# Replacements in a minibinder designed against a HEPN domain-containing protein

The target was a HEPN domain-containing protein from Hydrogenothermaceae.

Target sequence: MKTVAKEKALERLEIAHWQIEAGKINTLGSTLYFALFNYMQSILGEAPEGRWKHIGILKFFLKICTEKNYLDKLTLRKISKIYEDLYQYRLKADYLDEDLTEKEKRELIFIYEVVKEVINNGKN

Starting binder sequence: MEEVDFSKYNKEHIKEAKKLIELYRKTPKKEKLEFVKKAFKAIEKNKELMTLFSSLLLEEIDKE

Predicted structure:
Amino acid sequence: MKTVAKEKALERLEIAHWQIEAGKINTLGSTLYFALFNYMQSILGEAPEGRWKHIGILKFFLKICTEKNYLDKLTLRKISKIYEDLYQYRLKADYLDEDLTEKEKRELIFIYEVVKEVINNGKN
Amino acid sequence: MEEVDFSKYNKEHIKEAKKLIELYRKTPKKEKLEFVKKAFKAIEKNKELMTLFSSLLLEEIDKE
């Protein structure tokens, strides 16, 4: 279970890389959001009740990573800063069918780098 | 964009992307990531095929 969630996160991260290379940016927010979400699931395991939710999962993830020193404080601050923006880009990708501005594309590429850093440098 | 819209894509690329998805499904779970990396590398010069495979693969992952 835990290993499968990390593999899904890594597959989504690979897809995100190629979405950027191909210029297919409109769905990138959804791909990255769920890559990060899957990775957090791989660290946390099963939710306390039912399933992990958007706000709850980050809160528990930040707590355990701080307590266990899985990621450094700079990286945890980066996640915290980008998480809500990433969620909004996920909503755009999934529900709003809106084109992204050049500024939004650059921001998503930055978010990609943060998510990649987290997944690649985090606990296995 | 919940479903892939095939109407604007080359029919041969649609066929190739679907074949890659069938191979992905048959690939053991612990080998799926390596399959995905190799598949993208193999089609990296074909932007349309890259787009199609990415979209179909995301749909497939969502089913799991």
């Amino acid at each position: 279970m835990k290993t499968v969630a990390k593999e899904k996160a890594l597959e989504r991260l690979e897809i995100a890389h190629w979405q950027i290379e191909a210029g297919k940016i409109n769905t990138l927010g959804s791909t990255l959001y769920f890559a990060l979400f899957n990775y957090m699931q791989s660290i946390l395991g099963e939710a306390p009740e039912g399933r992990w939710k958007h706000i709850g999962i980050l809160k528990f993830f930040l707590k355990i990573c701080t307590e266990k020193n899985y990621l450094d404080k700079l990286t945890l601050r980066k996640i915290s800063k980008i998480y809500e923006d990433l969620y909004q880009y996920r909503l755009k990708a999934d529900y709003l069918d809106e084109d992204l501005t050049e500024k939004e594309k650059r921001e998503l590429i930055f978010i990609y780098e943060v998510v990649k850093e987290v997944i690649n440098n985090g606990k296995n | 964009m919940e479903e892939v819209d095939f109407s604007k894509y080359n029919k041969e690329h649609i066929k190739e992307a679907k074949k890659l998805i069938e191979l992905y499904r048959k690939t053991p779970k612990k080998e799926k990531l390596e399959f995905v990396k190799k598949a993208f590398k193999a089609i990296e010069k074909n932007k349309e095929l890259m787009t199609l495979f990415s979209s179909l693969l995301l749909e497939e992952i969502d089913k799991e």

All structures and effects on binding described here were computed rather than measured.

(1) Threonine in place of Ser54, in helix 3 of the binder, was strongly disfavored by the calculation. The serine had only grazed target Ile15, and the mutant could not be placed on the target with confidence. The added methyl group may have crowded a narrow space.

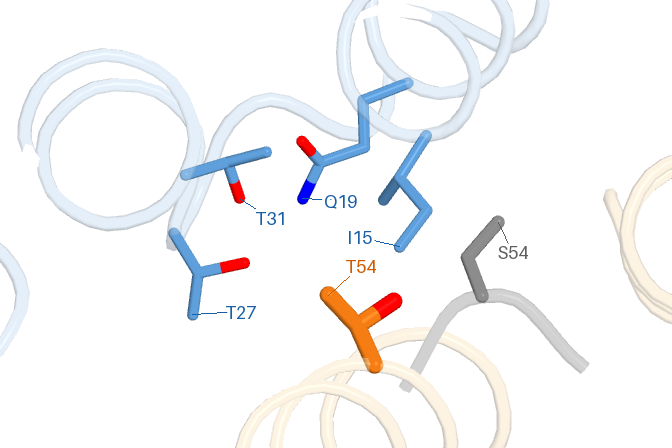
Threonine in place of binder Ser54 near target Ile15, Gln19, Thr27 and Thr31, with the old side chain in gray, the new one in orange and target residues in blue. Throughout, dashed lines are the polar contacts of just the one model drawn; the text goes by what most predictions agree on, which may be fewer bonds.

(2) Tyrosine in place of Lys30, in binder helix 2, left the prediction essentially unchanged. Neither side chain made lasting contact with the target, and the parent was kept.

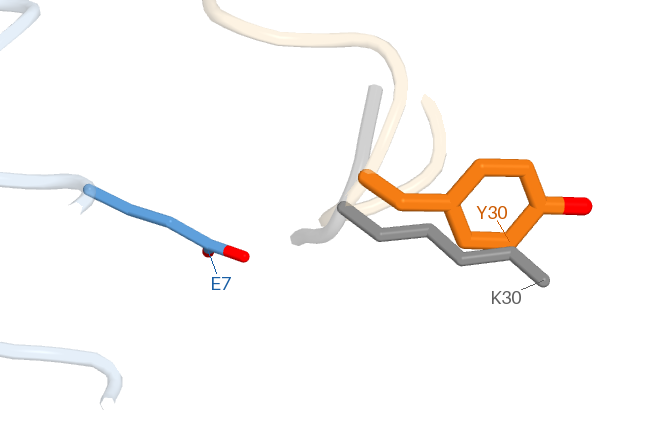
Tyrosine in place of binder Lys30, with target Glu7.

(3) A mutant with phenylalanine in place of Tyr9, alanine in place of Val36 and tyrosine in place of Phe40 was heavily disfavored. No reliable complex was obtained. The binder's loop residue Tyr9 had made no steady target contact, but in helix 2, Val36 had packed against target Glu14, and Phe40 against target Ile15 and Trp18. Shrinking one and adding a hydroxyl to the other may have spoiled this packing, although the effects could not be separated.

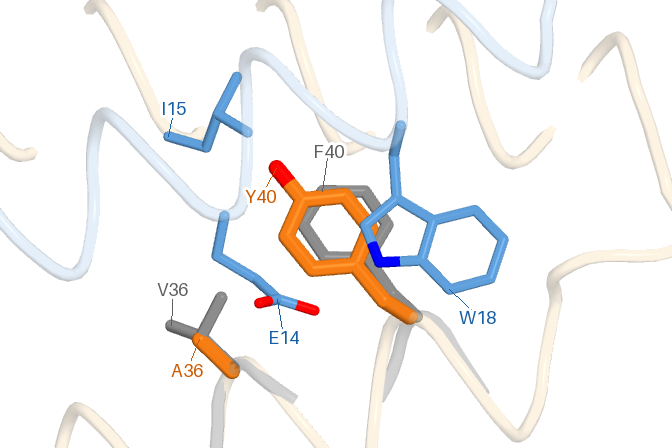
Tyrosine in place of binder Phe40 and alanine in place of Val36, overlaid on the parent's pose, with target Glu14, Ile15 and Trp18.

(4) Alanine in place of binder Ser54 was favored, and this mutant became the parent. Like serine, alanine touched target Ile15 only lightly, so no new contact explained the gain. Together with the threonine result, this suggested a preference for a very small, nonpolar side chain, perhaps aided by the tendency of alanine to form helices.

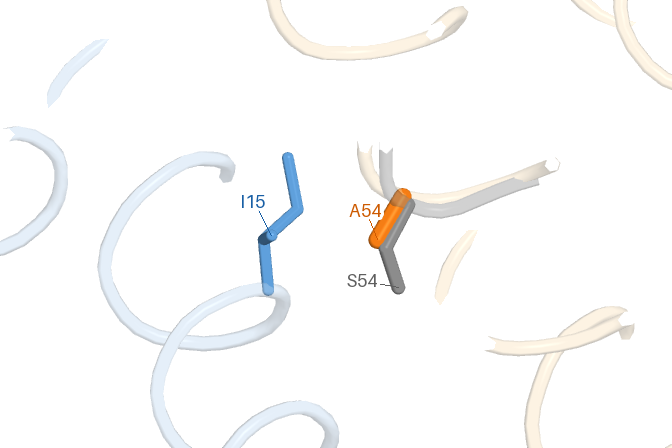
Alanine in place of binder Ser54, with target Ile15.

(5) The calculation disfavored phenylalanine in place of Leu33, combined with leucine in place of Ile61 and methionine in place of Glu64. In binder helix 2, Phe33 kept the packing against target Leu10 and Glu11, and Val36 gained a contact with Glu11. In helix 3, residue 61 shifted from target Lys8 and Glu11 to Glu11 and Arg12. The terminal methionine removed a like-charge approach to Glu11, but only brushed Lys8, with which Glu64 had formed a backbone hydrogen bond. No single change could be held responsible.

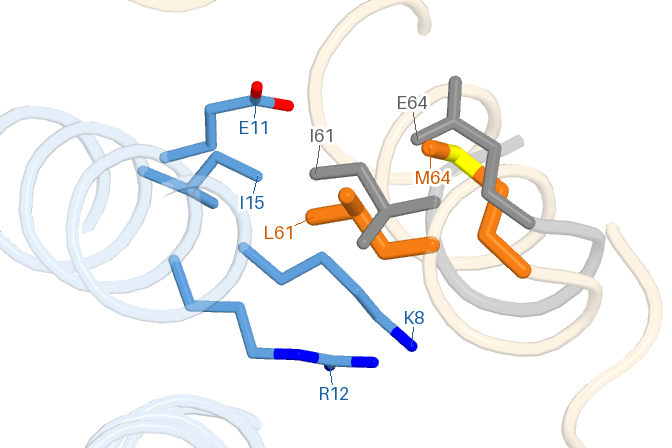
Leucine in place of binder Ile61 and methionine in place of Glu64, with target Lys8, Glu11, Arg12 and Ile15.

(6) Isoleucine in place of Lys37, glutamine in place of Glu44 and lysine in place of Met50 were together strongly disfavored. The binder's position became uncertain. In the parent, Lys37 of helix 2 had rested on target Glu14, while Glu44, in a loop, and Met50, in helix 3, had both rested on target Trp18. Losing a positive charge near the glutamate, or introducing one at a nonpolar contact, could have contributed.

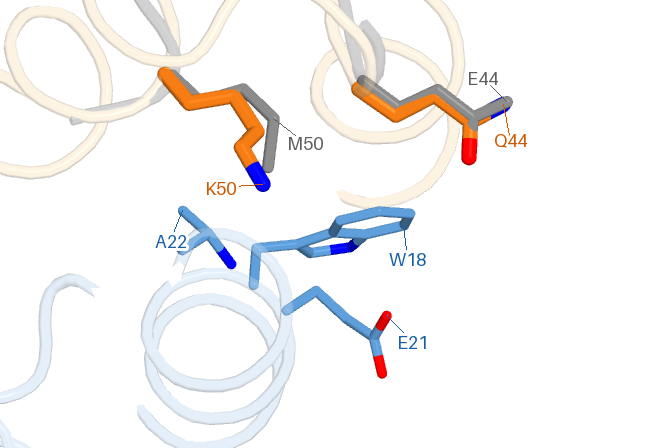
Lysine in place of binder Met50 and glutamine in place of Glu44, overlaid on the parent's pose, with target Trp18, Glu21 and Ala22.

(7) With isoleucine in place of Leu33, valine in place of Lys41 and aspartate in place of Glu44, the mutant was disfavored by a wide margin. It had no dependable binding mode. Binder Leu33 had covered target Leu10 and Glu11, Glu44 had lain against target Trp18, and Lys41 had just reached that ring. Two new β-branched residues may have strained helix 2, and the shorter aspartate offered less surface for packing.

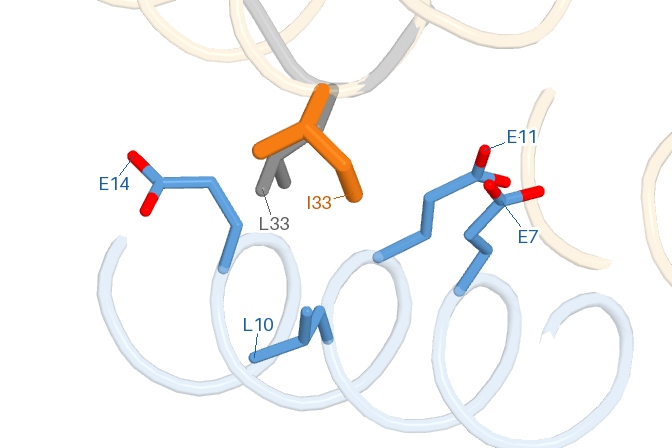
Isoleucine in place of binder Leu33, with target Glu7, Leu10, Glu11 and Glu14.

(8) Serine in place of Asp62, in binder helix 3, was neither favored nor disfavored, and was not retained. The salt bridge with target Arg12 became a hydrogen bond, and binder Glu64 no longer lay close to target Glu11. A neutral polar partner therefore appeared sufficient for the arginine.

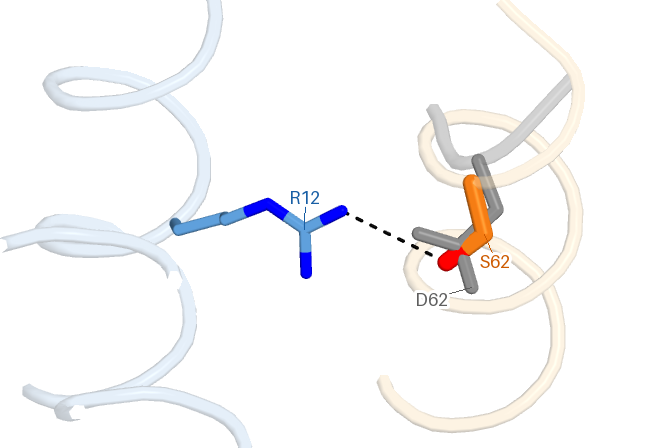
Serine in place of binder Asp62, with target Arg12.

(9) The calculation strongly disfavored tyrosine in place of Leu58, in binder helix 3. Leucine had packed against target Ile15, whereas the mutant yielded no trustworthy complex. The long, rigid ring was probably too bulky for this site.

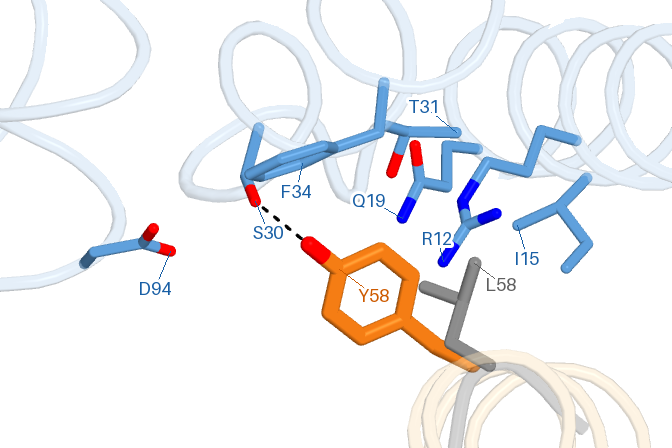
Tyrosine in place of binder Leu58, with target Arg12, Ile15, Gln19, Ser30, Thr31, Phe34 and Asp94.

(10) Aspartate in place of binder Phe40 was sharply disfavored. The phenyl ring had spanned target Ile15 and Trp18, and without it the binder was not confidently positioned. A short, charged side chain presumably could not cover this hydrophobic patch, and may also have been repelled by the nearby target Glu14.

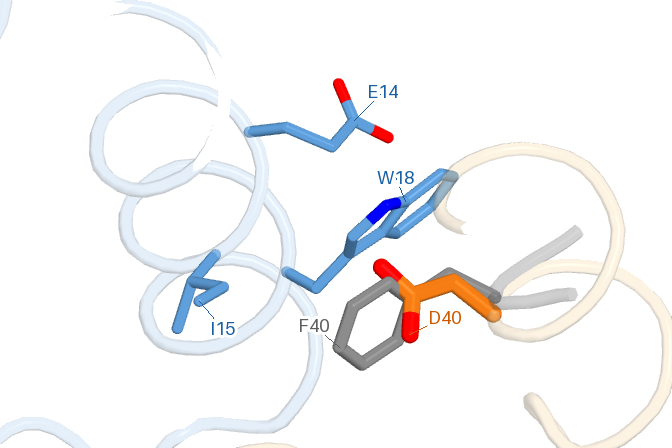
Aspartate in place of binder Phe40, with target Glu14, Ile15 and Trp18.

(11) Histidine in place of Lys32, in binder helix 2, was disfavored. Both side chains made only marginal contact with target Glu11, and the like-charge approach of binder Glu64 to that residue disappeared. These contacts did not explain the result, although the lysine may have supplied a useful positive charge.

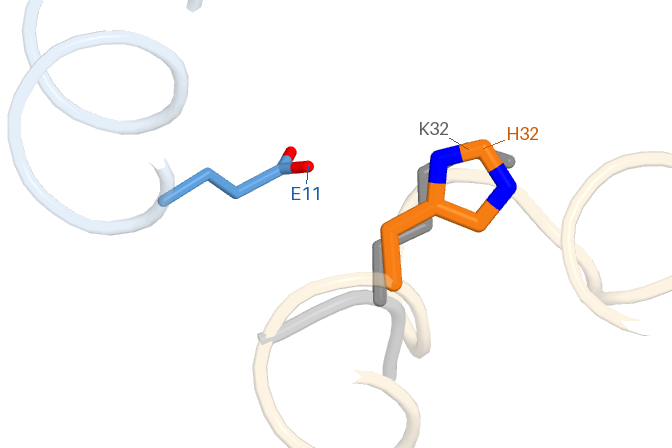
Histidine in place of binder Lys32, with target Glu11.

(12) Tyrosine in place of Lys29, proline in place of Thr51 and asparagine in place of Leu58 were jointly favored, and all three were carried forward. In binder helix 2, Tyr29 packed against target Val4, where lysine had found no steady partner. In helix 3, Pro51 preserved the contact with target Lys24. Asn58 still lay against target Ile15, and added a hydrogen bond to target Thr31 and a backbone hydrogen bond to target Arg12. Elsewhere, binder Ile61 gained packing on Arg12, binder Lys47 left target Ala22, and binder Glu2 approached the like-charged target Asp94. The added contacts plausibly accounted for the gain, but no replacement was isolated.

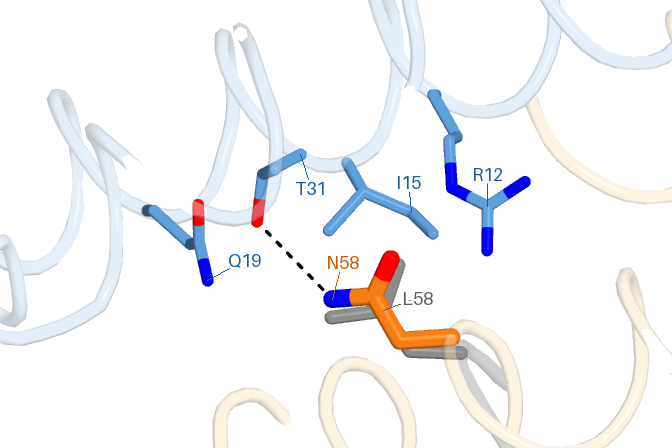
Asparagine in place of binder Leu58, with target Arg12, Ile15, Gln19 and Thr31.

(13) A mutant carrying leucine in place of Glu2, histidine in place of Lys37 and tryptophan in place of Met50 was strongly disfavored. Near the binder's N terminus, Leu2 kept the contact with target Asp94 without the charge repulsion. His37 formed a hydrogen bond with target Glu14, and Trp50 packed against target Trp18 and Ala22, as methionine had. Binder Val36 and Phe40 also gained contacts with target Glu11 and Glu14, respectively. The contacts thus gave no clear reason for the decline, although the bulk of tryptophan or the loss of the lysine's charge may have mattered.

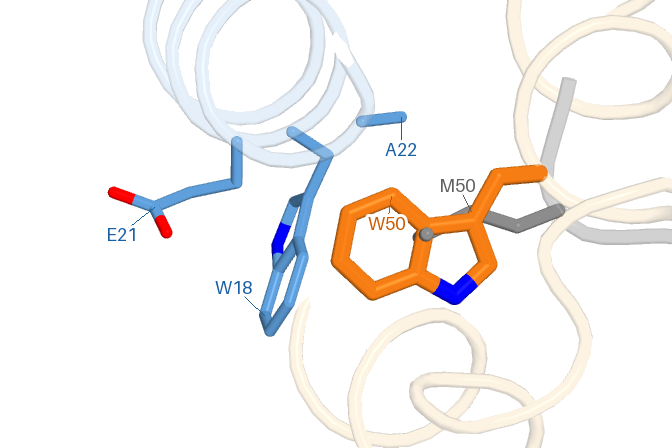
Tryptophan in place of binder Met50, with target Trp18, Glu21 and Ala22.

(14) The calculation favored valine in place of binder Met50, and this mutant became the parent. Valine kept the packing against target Trp18 but did not reach target Ala22, and binder Glu2 no longer sat close to target Asp94. A compact, less flexible hydrophobic side chain may have seated better on the indole ring, consistent with the results for the mutants containing lysine or tryptophan here.

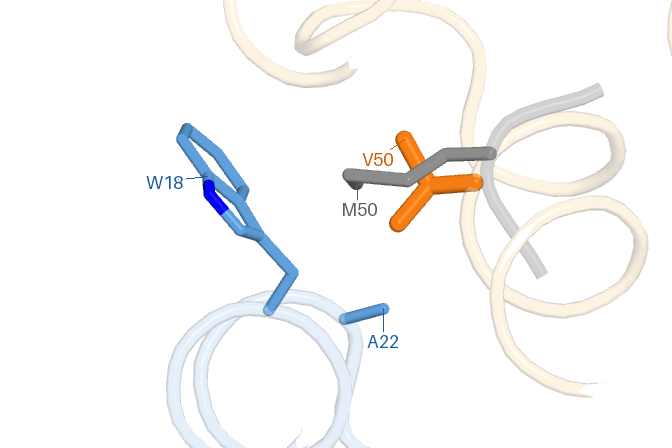
Valine in place of binder Met50, with target Trp18 and Ala22.

(15) Methionine in place of binder Tyr29 made no appreciable difference to the prediction, and tyrosine was kept. In the current parent, the tyrosine formed hydrogen bonds with the backbone of target Thr3 and Val4 and packed against Val4 and Glu7, whereas methionine merely skimmed Val4. These peripheral contacts evidently contributed little.

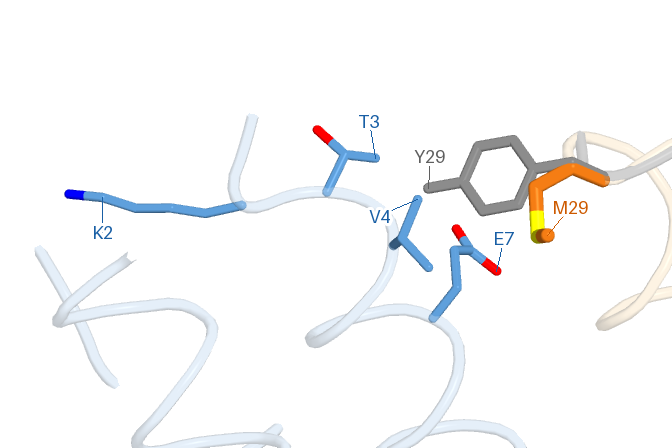
Methionine in place of binder Tyr29, with target Lys2, Thr3, Val4 and Glu7.

(16) Arginine in place of Tyr24, serine in place of Glu44 and aspartate in place of Glu64 were together neutral in the calculation, and the parent was kept. In binder helix 1, Arg24 formed a salt bridge with target Glu11, replacing the tyrosine's hydrogen bond and packing. Ser44 still lay against target Trp18. Residue 64 traded a faint contact with target Lys8 for a like-charge approach to Glu11, while binder Phe40 and Ile61 gained packing on target Glu14 and Glu11, respectively. Gains and losses may have cancelled.

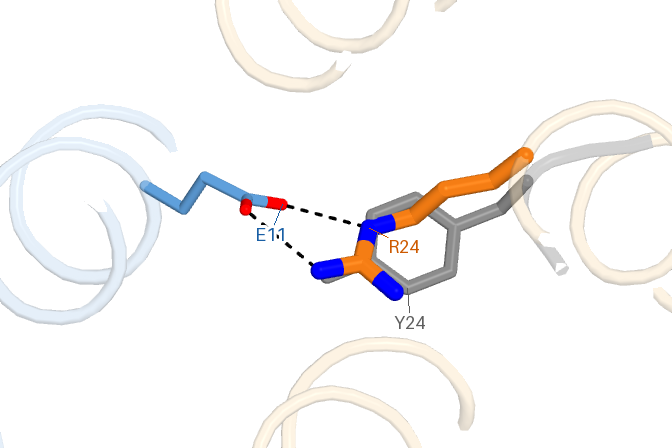
Arginine in place of binder Tyr24, with target Glu11.

(17) Phenylalanine in place of Tyr9, arginine in place of Tyr24 and leucine in place of Phe40 gave a strongly disfavored mutant. Binder residue 9 remained without a steady target contact, and Arg24 again paired with target Glu11. Leu40 packed against target Glu14 and Trp18 but lost target Ile15. Binder Val36 moved from Glu14 to Glu11, which binder Ile61 also contacted. Because Arg24 had been tolerated in mutant 16, the loss of the phenyl ring at position 40 was the likeliest cause, though an effect of Phe9 on the binder's fold was not excluded.

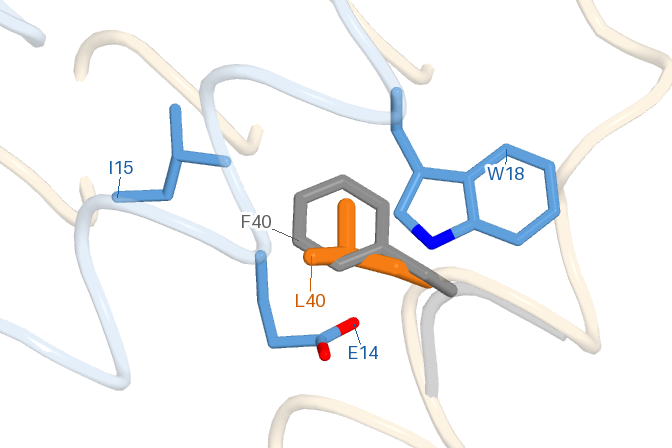
Leucine in place of binder Phe40, with target Glu14, Ile15 and Trp18.

The best design overall was mutant 14, which carried Tyr29, Val50, Pro51, Ala54 and Asn58. The calculation strongly favored it over the starting binder, and its interface was modelled with confidence.

Final binder sequence: MEEVDFSKYNKEHIKEAKKLIELYRKTPYKEKLEFVKKAFKAIEKNKELVPLFASLLNEEIDKE

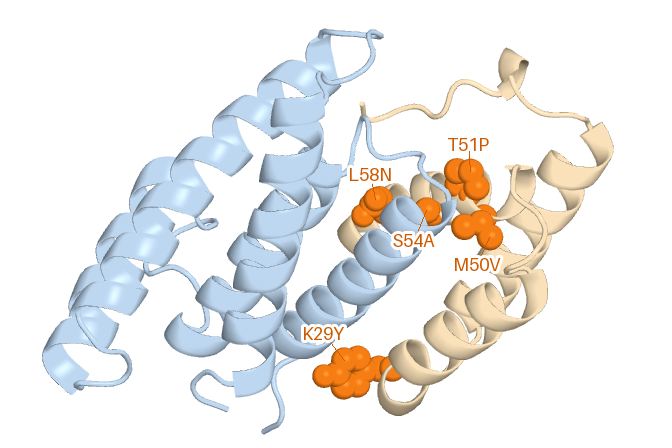
The final complex, with the target in pale blue, the binder in pale orange and side chains that differ from the start as orange spheres.

The predictions favored a close-fitting hydrophobic surface over target Ile15 and Trp18. In the binder, this meant phenylalanine at position 40, compact valine at 50 and alanine at 54, with Leu57 also against Ile15. Asparagine at 58, favored together with Tyr29 and Pro51, combined packing with hydrogen bonding to target Arg12 and Thr31. Binder Leu33, Val36, Lys37 and Ile61 covered the target helix from Lys8 to Glu14, and every mutant altering any of them was disfavored, though always alongside other replacements. The polar contacts were more permissive: target Glu11 accepted tyrosine or arginine at binder position 24, and target Arg12 accepted aspartate or serine at 62. The predictions argued against aspartate at 40, threonine at 54, tyrosine at 58 and histidine at 32 and, less directly, against other departures from Phe40 and a large or charged residue at 50.